# Recognition of an SgcJ/EcaC family oxidoreductase by a nanobody

The target was an SgcJ/EcaC family oxidoreductase from Actinomycetota.

Target sequence: MDEFIGLFREDAIWTTGGGKPLLGRPAIAEFTAKVLPGAMRDGTVTYEVVHVLFIRPDVAAVKVRQRYLTVDGELTGEGSPMYVMSKENGRWLLTANQNTVVAAD

Starting nanobody, numbered sequentially along the chain: QVQLQESGGGLVQPGGSLRLSCAASGFTSDDYAMRWYRQAPGEEREFVAFIFPAFGTTNYADSVKGRFTISRDNGKNTLYLQMNSLKPEDTAVYFCVATLDFFPPSWGQGTQVTVSS

In silico complex, binder last:
Amino acid sequence: MDEFIGLFREDAIWTTGGGKPLLGRPAIAEFTAKVLPGAMRDGTVTYEVVHVLFIRPDVAAVKVRQRYLTVDGELTGEGSPMYVMSKENGRWLLTANQNTVVAAD
Amino acid sequence: QVQLQESGGGLVQPGGSLRLSCAASGFTSDDYAMRWYRQAPGEEREFVAFIFPAFGTTNYADSVKGRFTISRDNGKNTLYLQMNSLKPEDTAVYFCVATLDFFPPSWGQGTQVTVSS
Repeated sequence: MDEFIGLFREDAIWTTGGGKPLLGRPAIAEFTAKVLPGAMRDGTVTYEVVHVLFIRPDVAAVKVRQRYLTVDGELTGEGSPMYVMSKENGRWLLTANQNTVVAAD
Repeated sequence: QVQLQESGGGLVQPGGSLRLSCAASGFTSDDYAMRWYRQAPGEEREFVAFIFPAFGTTNYADSVKGRFTISRDNGKNTLYLQMNSLKPEDTAVYFCVATLDFFPPSWGQGTQVTVSS
């Protein structure tokens, strides 16, 4: 939990694949606590960096492909988020993320 | 904690109908993208139907289009699959799947559907 929340800048924006806006780290933490399953042992999600667009040397838009996989490695869904990253004190933080649910096959 | 439980499977003759349910606990179902998959013996898992979060736009595998309908009940945290005009090739264990942004998928235990004369 704390490591995940620590990826976000304090004033970060998370828009879910369903269009729900979460504004700032407190709202992100509250939502995460409500929706995070206790034992998520039946799969993984992978992240592929498709493209990095540097807006400034310390600000980047990162296009990502997510693949949701069963424990056997079978594809069971995809996401196509955009992450806006900003570098603060030598550390890249997730400043905004816009999620897109990709329709199945 | 997110947990999914399928029900409503059974034995039915070709041309018959069944309605599968997937009860969800630990989350509001409209936050998640929800899917049905199926797996026949000796086969790989196969996509069946998808419903988008929130607005409920749907998508189906070609093999079930026009026969199956995915839906959700906002008040019951439950996903449904209405299966009409069932064929022997629809015989499989049916699983519901939930996905949300950063988090790994959640799968149900499955419910058996058998279409046999």

Every structure and every effect on binding described here was computed, and none was measured.

## The CDR1 base and the CDR3 loop

The double replacement R35→E/N59→F in the nanobody was predicted to strongly disfavor binding. In CDR1, R35 had hydrogen-bonded to the backbone of target V102, while N59 in CDR2 only grazed target A103 and A104. The mutant had no reliable modelled pose. Glutamate cannot donate arginine's hydrogen bond, a plausible cause, although the phenylalanine may also have contributed.

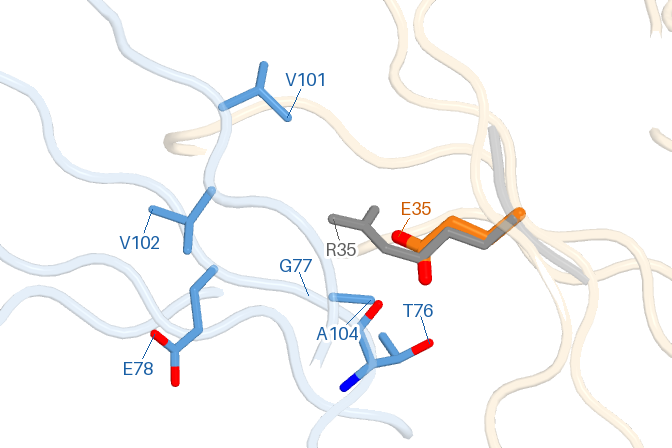
R35→E laid onto the earlier design's pose, with the old side chain gray, the new one orange, and target residues including E78 and V102 blue. Each close-up shows one of several predicted models, with close polar atoms joined by dashes; the discussion ignores those that don't recur across predictions.

Judged against the incumbent, still the starting design, the V97→T mutant's predicted hold was neither firmer nor looser. This CDR3 valine had rested on target T76. Threonine, similar in shape, kept the packing and added a hydrogen bond to that residue's backbone. Elsewhere, binder P105 gained target T44 and binder F102 lost its packing on target Y47. The new bond brought no evident net benefit, and valine stayed.

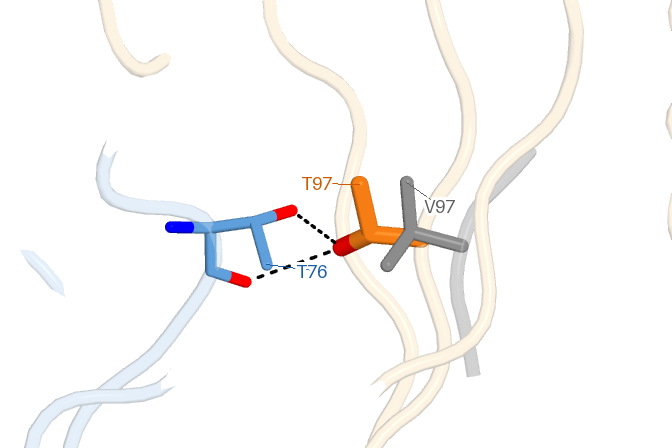
V97→T beside target T76.

With D101→L/F102→N, predicted binding weakened sharply. At the tip of CDR3, D101 had hydrogen-bonded to target W14, N99 and the backbone of G17, while F102 sat in a largely aromatic pocket that included target F4, F8, W14, Y47 and Y83. No dependable pose remained. The pair put a hydrocarbon among hydrogen-bonding partners and an amide among rings, and either mismatch could have been decisive.

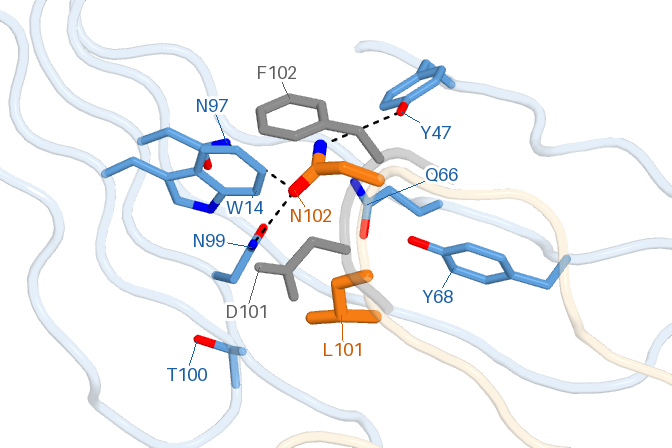
D101→L/F102→N with target W14, Y47, Q66, Y68, N97 and N99.

## CDR2 and the target's C-terminal end

The F50→M mutant's predicted affinity increased. The CDR2 phenylalanine had lain against target V101 and A103, whereas methionine lay against A103 and A104. Binder P105 meanwhile lost touch with target T76. A flexible nonpolar chain may have fitted these small residues more easily than a rigid ring. This mutant became the incumbent.

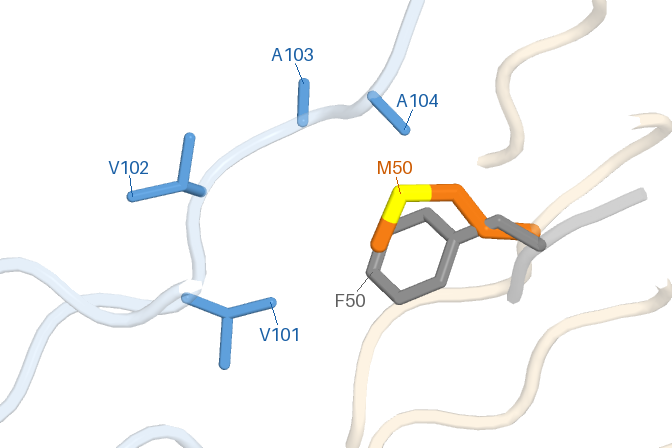
F50→M beside target residues V101 to A104.

The combination N59→E/D101→S was predicted to disfavor binding severely. In the incumbent, binder N59 hydrogen-bonded to the backbone of target A104, and binder D101 retained its polar network. The mutant could not be placed with confidence. Serine was probably too short to span target W14, G17 and N99, but the added charge at binder position 59 was not tested separately.

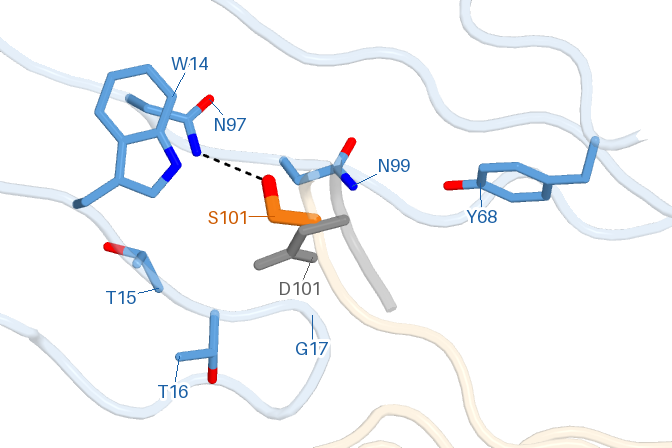
D101→S with target W14, T16, G17, Y68 and N99.

## The target helix around F31 and V35

Against the incumbent, the modelled grip of D31→N/L100→F was far looser. In CDR1, D31 had formed a salt bridge with target K20, and in CDR3, L100 had nestled against target F31 and V35. No convincing pose emerged. The amide removed the bridge's negative charge, and the ring may have crowded the helix.

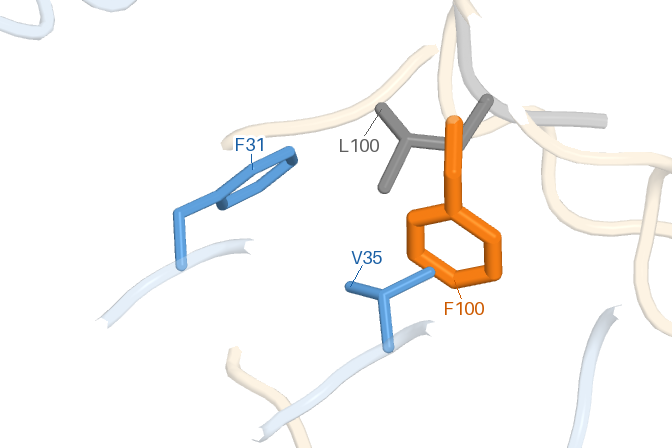
L100→F beside target F31 and V35.

With D31→Q/Y32→Q/L100→V, expected binding fell steeply. Binder D31 again lost the charge that paired with target K20, and Y32, which had only brushed target V35, lost its ring. Valine offered less reach than leucine toward target F31 and V35. The pose was again uncertain. This mutant and the previous one both altered binder positions 31 and 100, so the importance of each remained unresolved.

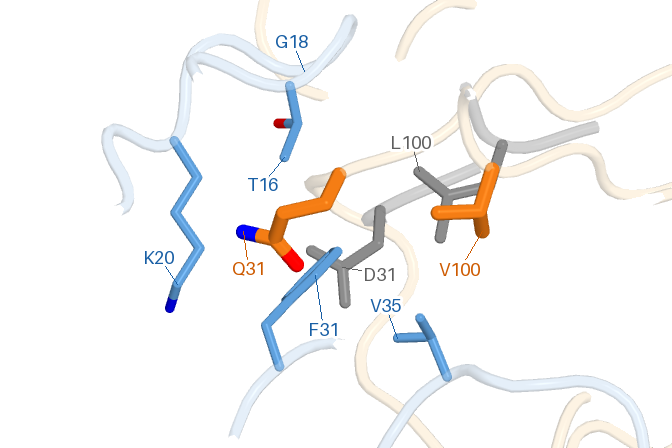
D31→Q/L100→V with target K20, F31 and V35.

The computed affinity of Y32→W/F52→T/P53→D rose. Where the binder's tyrosine had scarcely met the helix, the larger tryptophan covered target G38 and A39, whose small size leaves room for a flat ring. In CDR2, T52 kept phenylalanine's contact with target V101 but not A103, and D53 only skimmed target G18, where proline had packed on G18 and V101.

Binder F27 also settled on target P37 and G38, and binder D31 gained a salt bridge with target K34, while binder N59 lost its hydrogen bond. Better coverage of the helix may have outweighed the CDR2 losses, though no single replacement could be credited. All three were carried forward.

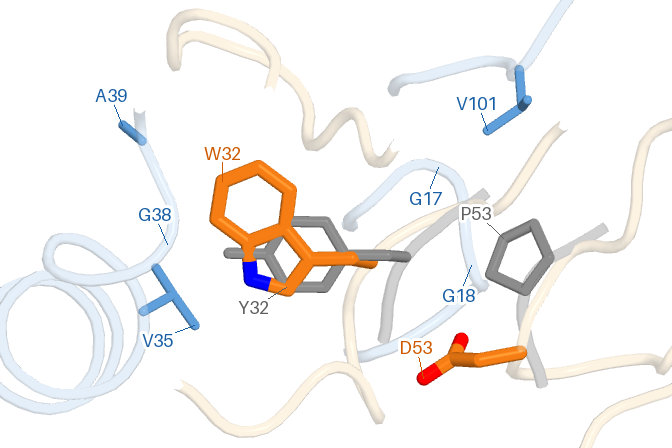
Y32→W/P53→D with target G18, V35, G38, A39 and V101.

Introducing L100→D/P104→A into CDR3 was predicted to weigh heavily against binding. Leucine had covered target F31 and V35, and proline had rested on target A39 and G43. The mutant found no trustworthy pose. A carboxylate against a nonpolar patch would be costly, and removing proline may also have relaxed the loop's shape.

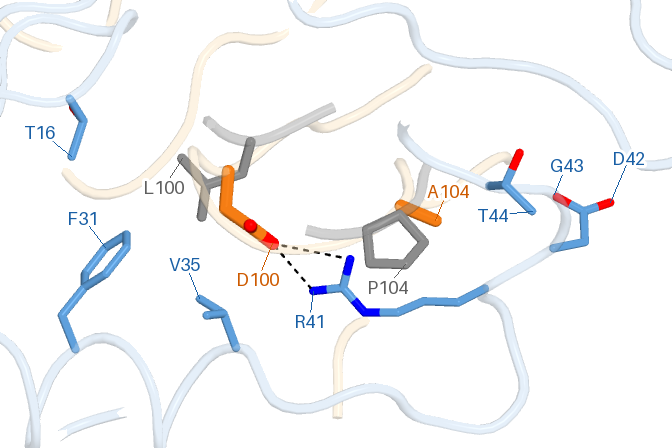
L100→D/P104→A with target F31, V35, G43 and T44.

## The flanks of CDR3

Compared with the incumbent, N59→G/V97→T had a firmer predicted hold. Glycine gave up the packing of binder N59 on target A103. Binder T97 again added a hydrogen bond to the backbone of target T76, and binder P105 again reached target T44. Because V97→T alone had been neutral in the starting design, the gain may have come from glycine, from the pairing or from the changed background. Both replacements were kept.

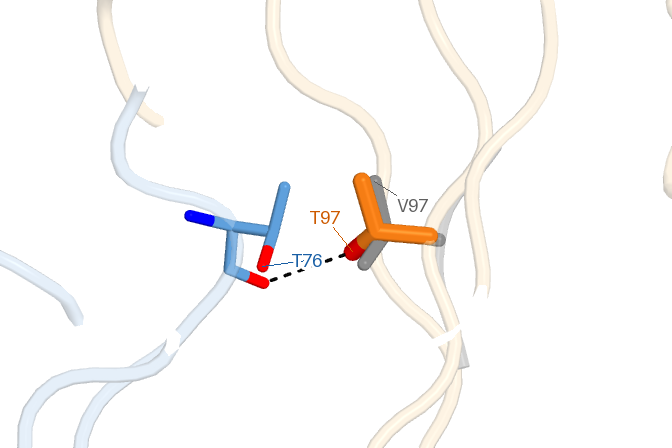
V97→T next to target T76.

With T99→H/P105→H/S106→W, modelled binding weakened greatly. Binder H99 touched target Y68 as threonine had. H105 packed on target Y68 and T76 but lacked proline's backbone hydrogen bond with target M40. W106 reached target V35 and A39, giving up serine's hydrogen bond to the backbone of target G38.

Binder V2 and F27 also lost contacts around the helix end, and binder E44 approached the like-charged target E74. The bulkier residues seem to have displaced a closely fitted edge of the interface.

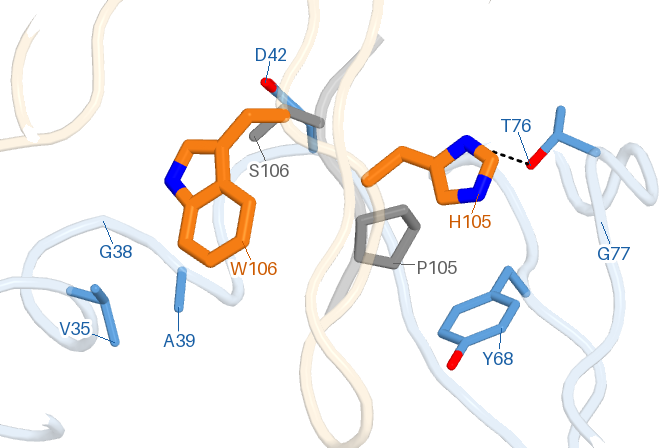
P105→H/S106→W with target V35, G38, A39, Y68 and T76.

## The outer edges of CDR1 and CDR2

The predicted affinity of T28→V/F55→G was maintained. Neither binder position, the first in CDR1 and the second in CDR2, touched the target consistently before or after replacement. That was in keeping with the neutral result, and the incumbent stood.

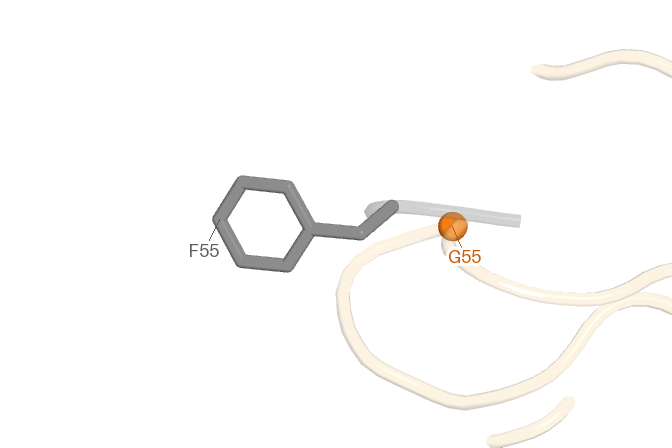
F55→G, with no target residue near enough to draw.

The pair S29→F/F55→G was predicted to favor binding. Neither binder position made a lasting target contact in either form. Elsewhere, binder T28 gained target K34 and binder Y37 gained target L75, while binder D53 and P105 lost packing on target G18 and T44, respectively. Comparison with the preceding mutant suggested that F29 might have adjusted CDR1 indirectly, but direct contacts did not explain the gain. This mutant became the incumbent.

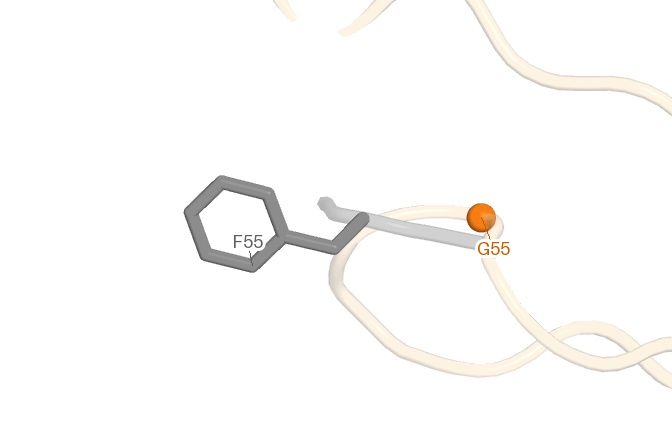
F55→G, too far from the target for any of its residues to appear.

## Contacts along the target's strands

Judged against the incumbent, D53→E/D101→E was expected to hold far more loosely. Binder D53, which by then formed a salt bridge with target K20, gave way to a glutamate bonded to the backbone of target G18. Binder E101 kept a hydrogen bond to target W14 and found Y83, but lost those to N99, G17, Q66 and Y68. Neighboring binder F102 lost its backbone bond to target Y47.

Both charges were conserved, so side-chain length was the likely problem, although the two sites could not be separated.

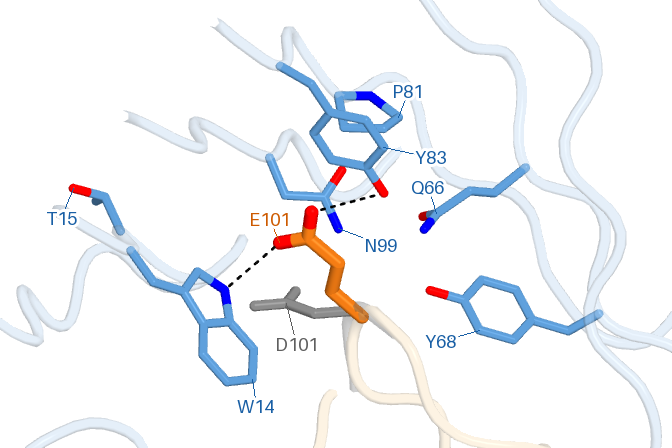
D101→E with target W14, Q66, Y68, Y83 and N99.

With R35→L/T99→Y/P104→V, predicted binding deteriorated markedly. Binder L35 packed on target V101 but could not reproduce arginine's hydrogen bonds to the backbones of target E78 and V102. Binder Y99 spread well beyond threonine's contact with target Y68 and hydrogen-bonded to target Q66. Binder V104 gained a backbone bond with target M40.

At the helix, binder F27 and W32 lost target P37 and G38, respectively. The new contacts apparently did not compensate for the missing arginine bonds and the shifted CDR1.

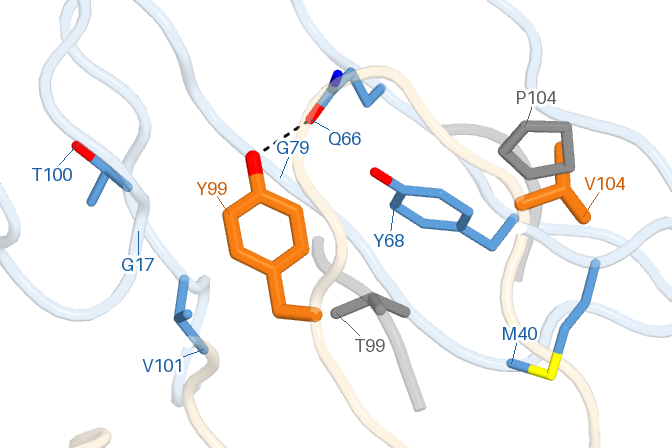
T99→Y/P104→V with target G17, M40, Q66, Y68 and V101.

The G26→K/R35→Q mutant's computed affinity decreased. Binder position 26 remained marginal, grazing target G38 instead of P37. Binder Q35 only brushed target T76, G77 and V101 and made neither of arginine's bonds to the target backbone. Binder F27 and W32 again lost helix contacts. Glutamine was probably too short to substitute, though the lysine might have disturbed CDR1 too. The incumbent was retained.

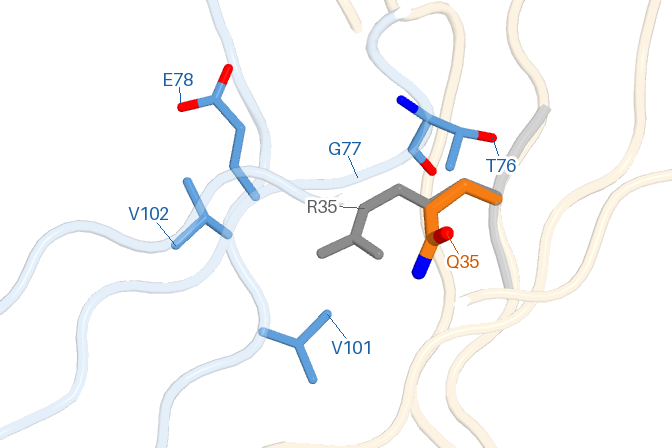
R35→Q with target T76, G77, E78, V101 and V102.

## The whole interface

The best design carried S29→F/Y32→W/F50→M/F52→T/P53→D/F55→G/N59→G/V97→T. Its modelled interface was confident, and its predicted binding was far better than that of the starting nanobody.

Final sequence: QVQLQESGGGLVQPGGSLRLSCAASGFTFDDWAMRWYRQAPGEEREFVAMITDAGGTTGYADSVKGRFTISRDNGKNTLYLQMNSLKPEDTAVYFCTATLDFFPPSWGQGTQVTVSS

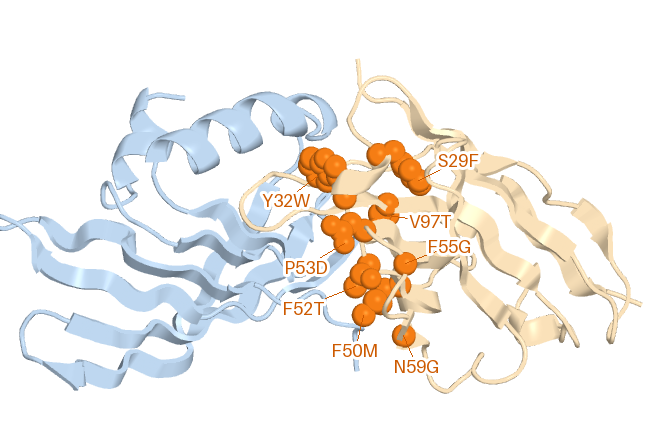
The final complex, with the target pale blue, the binder pale orange and the side chains that differ from the start as orange spheres.

The predictions favored an intact CDR3 tip. Binder position 101 called for a short carboxylate among target W14, G17 and N99, and position 102 for an aromatic ring in the adjoining pocket. Binder L100 and F103, the latter never varied, supplied nonpolar cover for the helix around target V35. Compact residues at binder positions 99 and 104 to 106 accompanied the better designs.

Around that core, the predictions favored arginine at binder position 35, reaching the backbones of target E78 and V102, and aspartates at 31 and 53, facing target K20 and, for D31, K34. They also favored designs with a broad ring at binder position 32 over target G38 and A39, and a flexible nonpolar chain at 50. Binder positions 55 and 59 accepted glycine.

The changes to avoid, inferred from mutants with several replacements, were loss of binder R35 or D31, altered length or charge at 101, altered size or polarity at 100 and 102, and added bulk on the flanks of CDR3. Extra contacts did not improve predicted binding when they came at the expense of established hydrogen bonds to the target's backbone.